# Side-chain recognition between a nanobody and an HxlR-type domain

A lone phenylalanine projects from a helix in a site otherwise rich in arginine and proline. It belongs to the target, an HTH hxlR-type domain-containing protein from Actinomycetota, and faces a 112-residue nanobody. All structures and binding effects described here are computed, not measured.

Target sequence: MPPGTLAQRLVELERRYAVSILYASYEGCTRFNEFQQALGEIPPGTLVQRLVELERAGVLRREVRDARPPLVEYVLTGDGLRLRSVVDALAVWARA

Starting nanobody: EVQLVESGGGLVQAGGSLRLSCVASGITGLRIEIAWYRQPPGNERDWVATIFLDDTFYADSVKGRFTVSRDNAKNTLYLQMNSLEPEDTATYYCWDDDLRIWGQGTLVTVSS

Modelled complex:
Amino acid sequence: MPPGTLAQRLVELERRYAVSILYASYEGCTRFNEFQQALGEIPPGTLVQRLVELERAGVLRREVRDARPPLVEYVLTGDGLRLRSVVDALAVWARA
Amino acid sequence: EVQLVESGGGLVQAGGSLRLSCVASGITGLRIEIAWYRQPPGNERDWVATIFLDDTFYADSVKGRFTVSRDNAKNTLYLQMNSLEPEDTATYYCWDDDLRIWGQGTLVTVSS
């Protein structure tokens, strides 16, 4: 894997709120308003930007479910699920 | 206090057009998901159209005839309704999903 590809994925995780968004995703958040409520003080424009960045990094993907109205969800990819042990370790450390 | 105020409703003949407006008053942040619903007489409120960020979605019954848009500088959501049919008769409401609030509604009556 080229070093630039690794660096790009690491940069997205280094962004403010990125790990917190992933933690919320592992706790079941999929809708924008769920992430907003879980993170509390994150500016909405920042949350939009972080979700786009995590999607670009292949950690989340945006899905549109057929409903009335349609449901827009941000769901974990296989790559996103593989980061769980890292995020869990950070959560254990933060609670200590 | 943030309020949503709809306007532009009225009486129009079948085949005609109307443009509805929904103005958000008060201080609001970035609005992620905003929508139009309608409630026909004697029926439940039914979804019409949604803007989610830069994407638009429409109920099948209005697709191709209605266009939702917004002007963020004016905090205004629009619904352009063309080729109106008597079945489009309803009170039209705007909904802000981020704030979880409804507007007061504007009545559209389509006569044959």
């Amino acid at each position: 894997m080229p070093p630039g590809t690794l660096a790009q994925r690491l940069v997205e995780l280094e962004r403010r709120y990125a790990v917190s968004i992933l933690y919320a995703s592992y706790e079941g958040c999929t809708r924008f308003n769920e992430f907003q409520q879980a993170l509390g003080e994150i500016p909405p424009g920042t949350l939009v930007q972080r979700l786009v960045e995590l999607e670009r990094a292949g950690v989340l993907r945006r899905e549109v479910r057929d409903a009335r109205p349609p449901l827009v969800e941000y769901v974990l990819t296989g790559d996103g699920l593989r980061l769980r042990s890292v995020v869990d370790a950070l959560a254990v450390w933060a609670r200590a | 206090e943030v309020q949503l105020v709809e306007s532009g409703g009225g009486l129009v003949q079948a085949g005609g057009s109307l443009r509805l407006s929904c103005v958000a008053s008060g201080i609001t942040g970035l609005r992620i998901e905003i929508a139009w619903y309608r409630q026909p007489p004697g029926n439940e409120r039914d979804w019409v159209a949604t803007i989610f960020l830069d994407d638009t979605f429409y109920a099948d019954s209005v697709k191709g005839r209605f266009t939702v848009s917004r002007d963020n500088a004016k905090n205004t959501l629009y619904l352009q309704m063309n080729s109106l049919e008597p079945e489009d008769t309803a009170t039209y409401y705007c909904w802000d999903d981020d704030l979880r609030i409804w507007g007061q509604g504007t009545l559209v009556t389509v006569s044959s």

Numbering runs sequentially along each chain and follows no antibody scheme. Initially, binder E33, D46 and D55 form salt bridges with target R31, R68 and R62, respectively, while binder I32 meets the phenylalanine, target F32. Each candidate makes one or more swaps in the parent, the best binder design up to that point.

## 1. D97N

Binder D97, in CDR3, only brushes target R31 and N33. There is reason to expect that D97N makes binding stronger, and this candidate becomes the parent. The asparagine holds no steady contact with the target. Shedding a charge at the rim may help, but the contacts do not explain the gain.

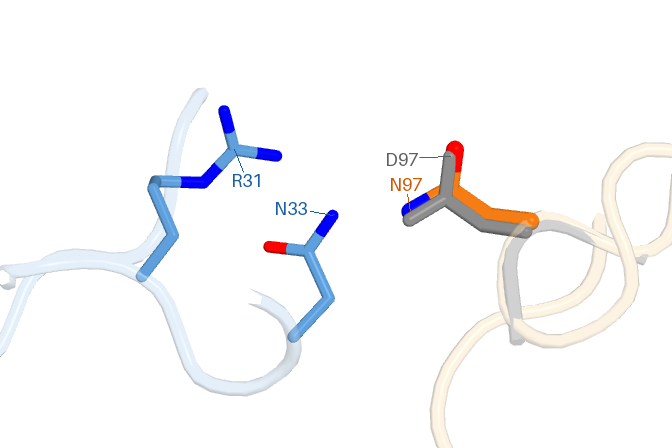
D97N beside target R31 and N33, with the old side chain gray, the new one orange and target residues blue. The close-ups each come from a single predicted structure, whose polar contacts are dashed; the text goes by what most predictions agree on, which may be fewer bonds.

## 2. T50M

Binder T50, in CDR2, just reaches target P69. The T50M variant, modelled in complex with the target, is seemingly a stronger binder and is carried forward. Methionine lies against target P69 and P70, although binder F57 loses contact with target V72. The longer, nonpolar chain probably covers the proline rings better.

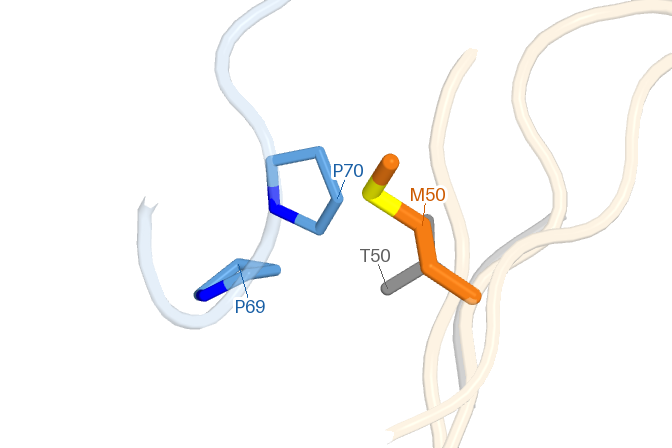
T50M with target P69 and P70.

## 3. I32L and D55W

Binder I32, in CDR1, rests on target F32, and D55, in CDR2, pairs with target R62. Together, I32L and D55W are predicted to weaken binding greatly, so the parent stays. No reliable bound arrangement emerges. Tryptophan cannot supply the salt bridge and leucine branches differently, so either swap could be responsible.

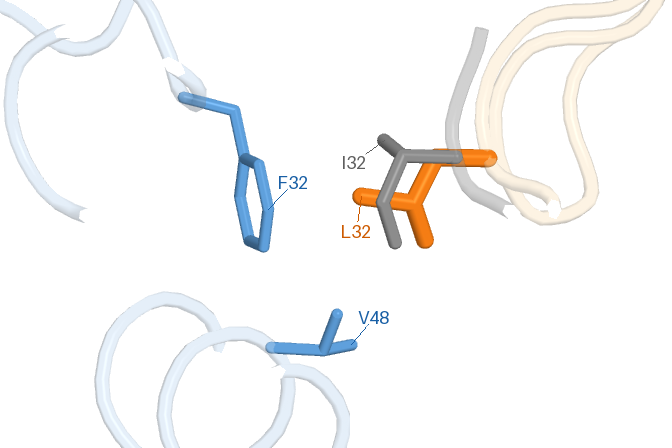
I32L with target F32 and V48.

## 4. N97S

Binder N97 lies at the fringe of target R31 and N33. The binder with N97S roughly matches the parent in predicted affinity and is not adopted. Serine finds no lasting partner, while binder F57 regains target V72. Either small, neutral side chain appears acceptable here.

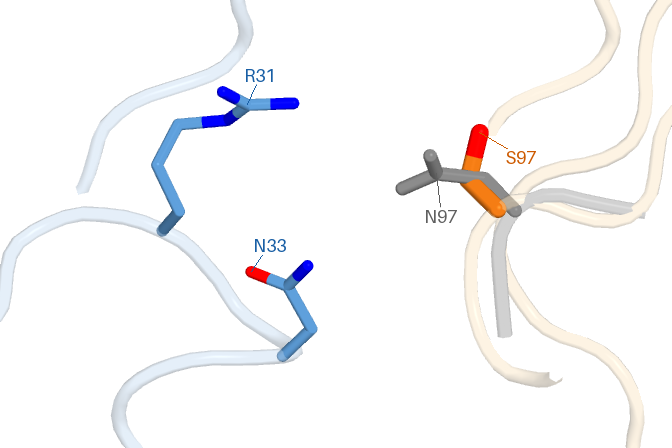
N97S near target R31 and N33.

## 5. M50T and F52V

In CDR2, binder M50 covers target P69 and P70, and F52 leans on target V72. In the model, combining M50T with F52V seems to diminish affinity sharply, and the parent stands. The nanobody cannot be placed with confidence. Threonine undoes an earlier gain and valine removes an aromatic ring, but their shares cannot be separated.

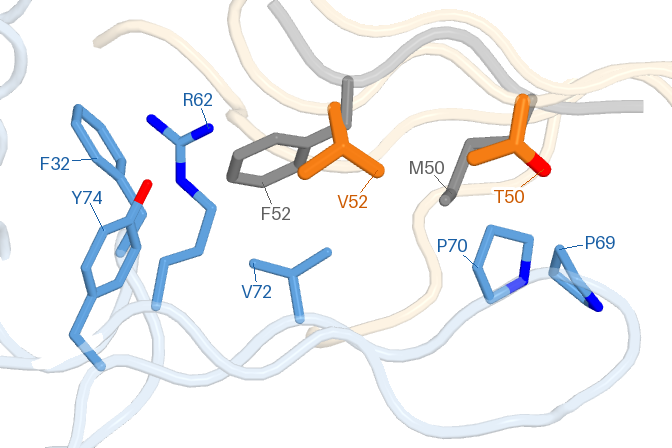
F52V and M50T among target F32, R62, P69, P70, V72 and Y74.

## 6. F52S

Serine replaces binder F52, whose ring touches target V72. Predicted affinity with F52S is greatly diminished versus the parent, which is kept. Serine hydrogen-bonds to target R62, including through backbone, and binder I32 reaches target V48. These additions apparently cannot compensate for the ring's broad nonpolar surface.

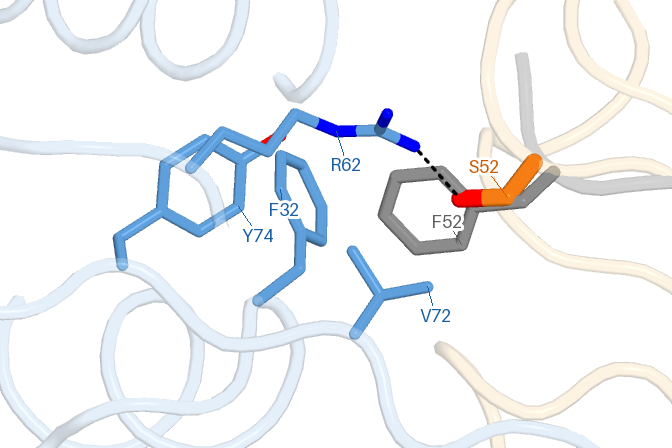
F52S among target F32, R62, V72 and Y74.

## 7. A59Y

Binder A59, in CDR2, grazes target R68. There is reason to expect that A59Y makes binding neither stronger nor weaker, so alanine stays. Tyrosine lies along target R68 and hydrogen-bonds to it, and binder F57 recovers target V72. The new bond may merely replace one made with water.

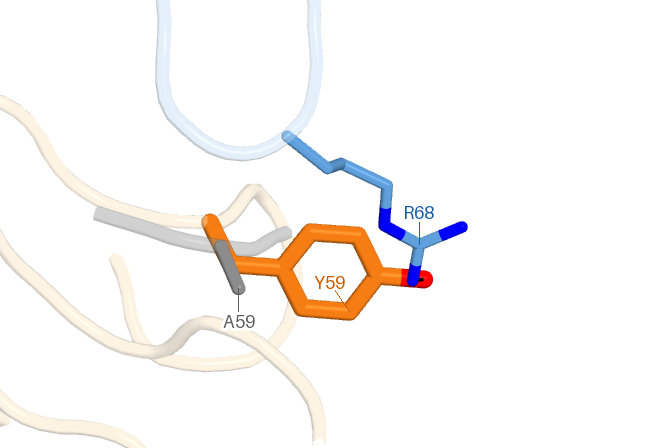
A59Y beside target R68.

## 8. F52L and N97D

Binder F52 contacts target V72, while N97 skims target R31 and N33. The variant with F52L and N97D, as modelled, is seemingly a far weaker binder and is set aside. It yields no trustworthy complex. Restoring the less favored aspartate may contribute, so the cost of leucine alone is unknown.

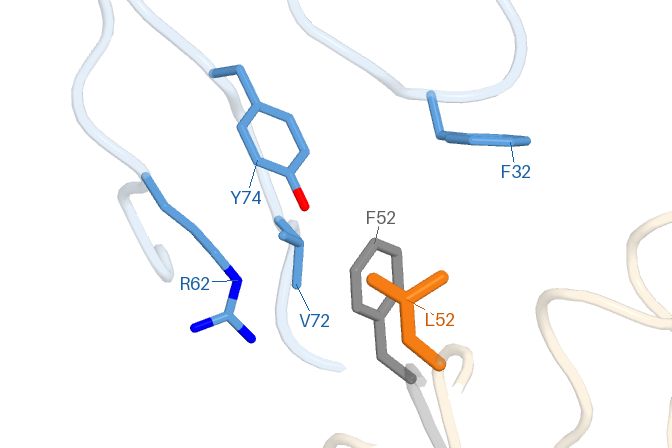
F52L among target F32, R62, V72 and Y74.

## 9. I32V and R100E

Binder I32 sits against target F32, and R100, in CDR3, lightly touches target N33. Together, I32V and R100E strengthen predicted binding, and both enter the parent. Valine keeps the F32 contact, glutamate brushes target N33 and Q37, and binder F52 now meets target R62. A closer fit or less positive charge facing an arginine-rich site could explain the gain, but neither swap is isolated.

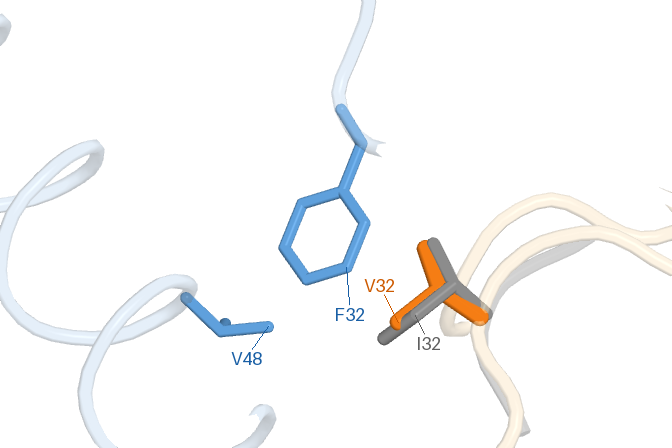
I32V with target F32 and V48.

## 10. F57A

Binder F57, in CDR2, spans target V64, P70 and V72. The binder with F57A is predicted to underperform the parent by a wide margin and is dropped. Alanine retains only P70, presumably because a methyl group cannot reach the valines on the target's strands.

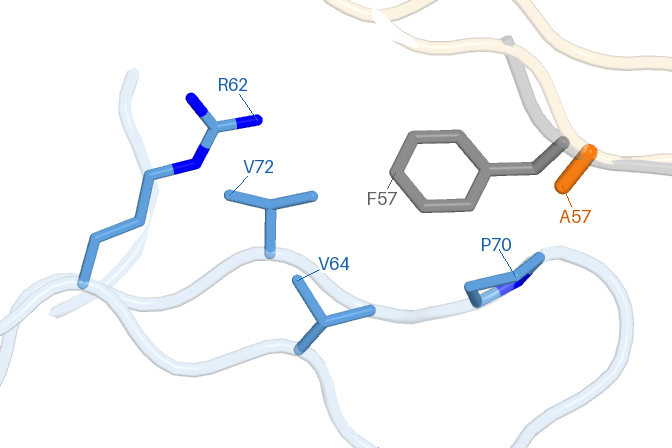
F57A with target R62, V64, P70 and V72.

## 11. L30N

Binder L30, in CDR1, makes glancing contact with target P44, G45 and V48. L30N seems to diminish computed affinity, so leucine remains. Asparagine does settle against P44, but a polar amide probably suits this nonpolar stretch of helix less well than even a loosely fitted leucine.

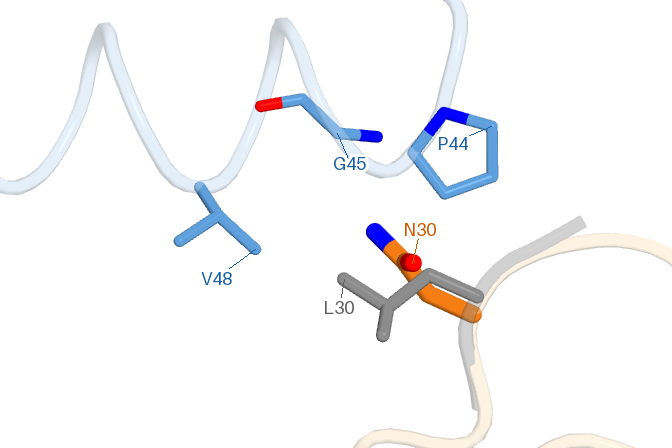
L30N near target P44, G45 and V48.

## 12. V32L

Binder V32 rests on target F32. With V32L, predicted affinity falls far below that of the parent, which is retained. Leucine touches both target F32 and V48, but binder E33 loses its salt bridge to target R31, and binder F52 parts from target F32. The larger, differently branched chain appears to disturb its neighbors.

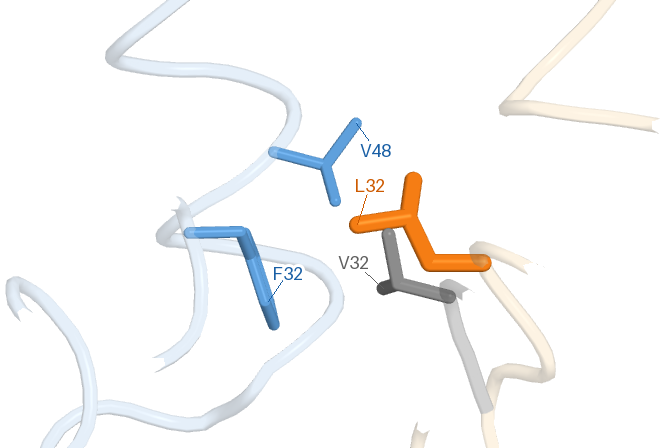
V32L with target F32 and V48.

## 13. F52M and N97S

In this parent, binder F52 nestles among target F32, R62, V72 and Y74, and N97 grazes target R31 and N33. There is reason to expect that F52M with N97S makes binding much weaker, and neither is kept. Methionine holds only V72, while serine stays peripheral. Since N97S alone is neutral in an earlier parent, the missing ring is the likelier cause.

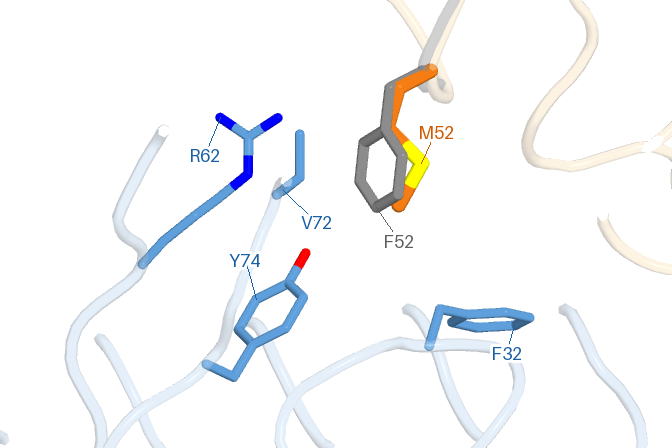
F52M among target F32, R62, V72 and Y74.

## 14. L53R and A59H

In CDR2, binder L53 lies on target V48, and A59 just reaches target R68. The variant with L53R and A59H is modelled as a seemingly weaker binder, leaving the parent in place. Histidine hydrogen-bonds to R68, binder Y37 meets target P69, and binder N97 gains a backbone hydrogen bond to target N33. Arginine keeps V48 but approaches target R62, which loses contact with binder F52. Repulsion between the arginines may outweigh the additions, though the swaps are not tested apart.

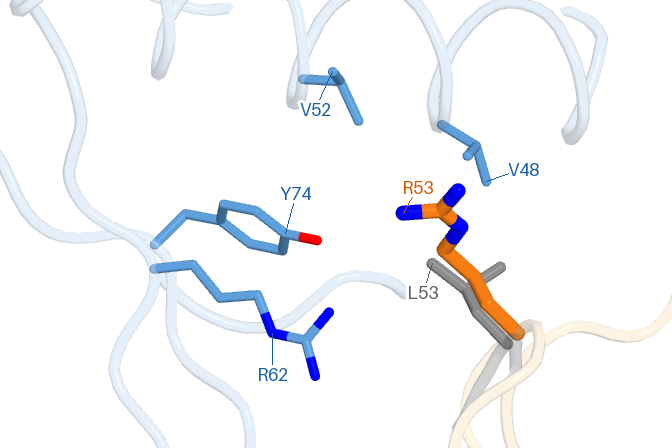
L53R with target V48, V52, R62 and Y74.

## 15. F57T

Threonine replaces binder F57, which covers target V64, P70 and V72. F57T greatly weakens predicted binding, and the parent stands. Only the P70 contact survives at this position, although binder N97 adds a backbone hydrogen bond to target N33. Like alanine, threonine seems too short to span the patch.

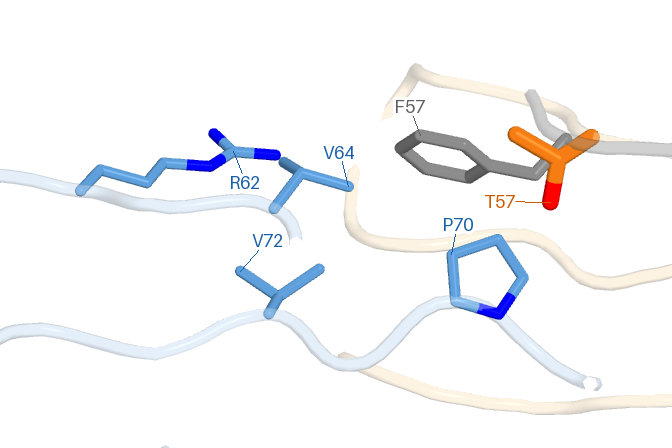
F57T with target R62, V64, P70 and V72.

## 16. V32M and A59I

Binder V32 abuts target F32, and A59 skims target R68. The binder with V32M and A59I is expected to underperform the parent severely and is not retained. Methionine reaches target F32 and V48, while isoleucine scarcely engages R68. The resemblance to V32L suggests crowding at position 32, without excluding a cost from A59I.

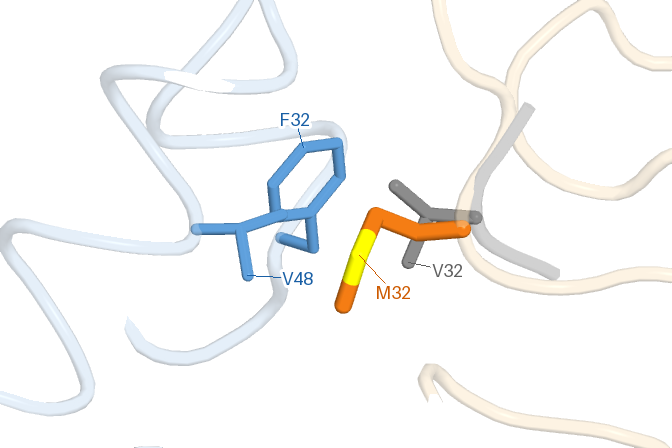
V32M with target F32 and V48.

## 17. E100Q

Binder E100 lightly touches target N33 and Q37. E100Q seems to leave predicted affinity intact, and the parent keeps glutamate. Glutamine brushes only N33. A negative charge here therefore appears unnecessary, so the gain in candidate 9 may owe more to valine or to removing arginine.

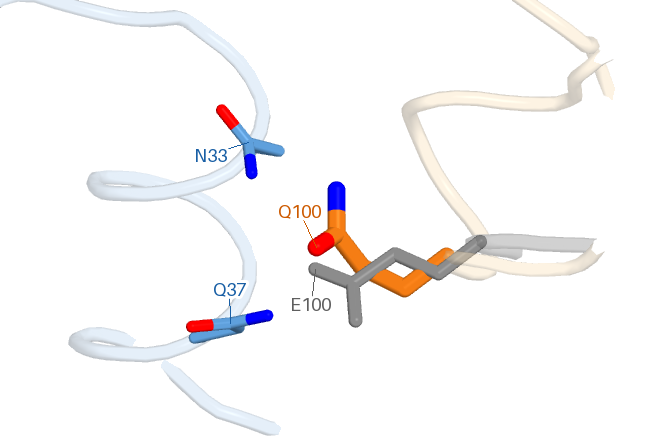
E100Q near target N33 and Q37.

## 18. E33W and N97L

Binder E33, in CDR1, forms a salt bridge with target R31, while N97 grazes target R31 and N33. With E33W and N97L, computed affinity is greatly diminished, and the parent is unchanged. No dependable bound structure is found. Exchanging a charge pair for a bulky ring is a plausible cause, though leucine may contribute.

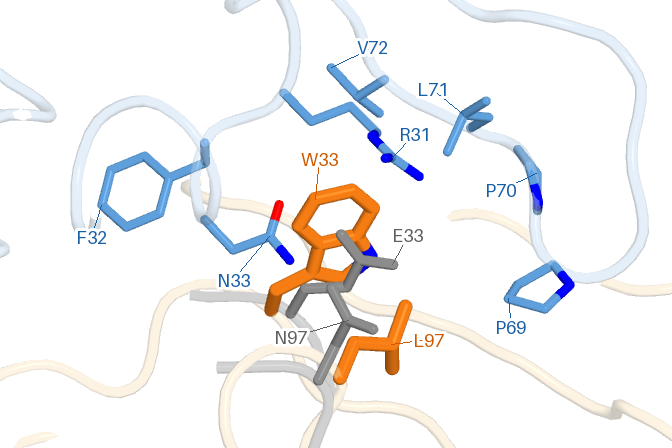
E33W and N97L with target residues including R31, F32, N33 and P70.

## The resulting design

The best design is candidate 9, which carries I32V, T50M, D97N and R100E. It is predicted to bind far better than the starting nanobody, with moderate confidence in the modelled interface.

Final nanobody: EVQLVESGGGLVQAGGSLRLSCVASGITGLRVEIAWYRQPPGNERDWVAMIFLDDTFYADSVKGRFTVSRDNAKNTLYLQMNSLEPEDTATYYCWDNDLEIWGQGTLVTVSS

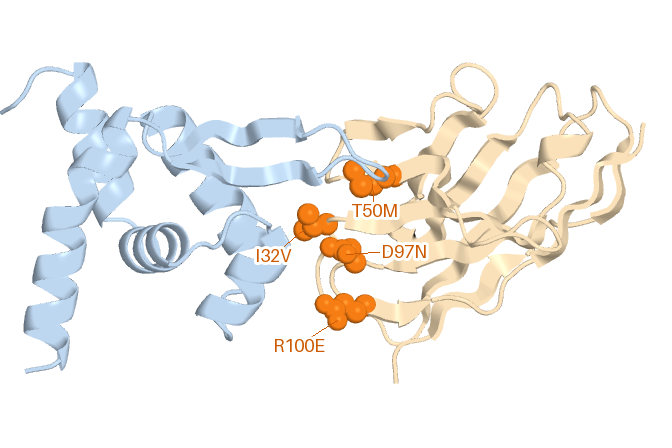
The whole final complex, with the target pale blue, the binder pale orange and side chains that differ from the start as orange spheres.

## What this target wants

The predictions favor an aromatic core in CDR2, with binder F52 among target F32, R62, V72 and Y74, and binder F57 across target V64, P70 and V72. Around it they favor nonpolar binder side chains: compact, beta-branched V32 against target F32, M50 beside framework W47 on target P69 and P70, and L30 and L53 near target V48. The preferred model also keeps binder E33, D46 and D55 paired with target R31, R68 and R62, although no swap tests these bridges alone. At the rim, binder position 97 accepts asparagine or serine, and position 100 glutamate or glutamine.

The predictions argue against shrinking either core phenylalanine, putting leucine at binder position 32, or placing asparagine at 30. Less certainly, they disfavor methionine at 32 and positive charge near target R62. Added hydrogen bonds are not expected to repay the loss of nonpolar packing in the core.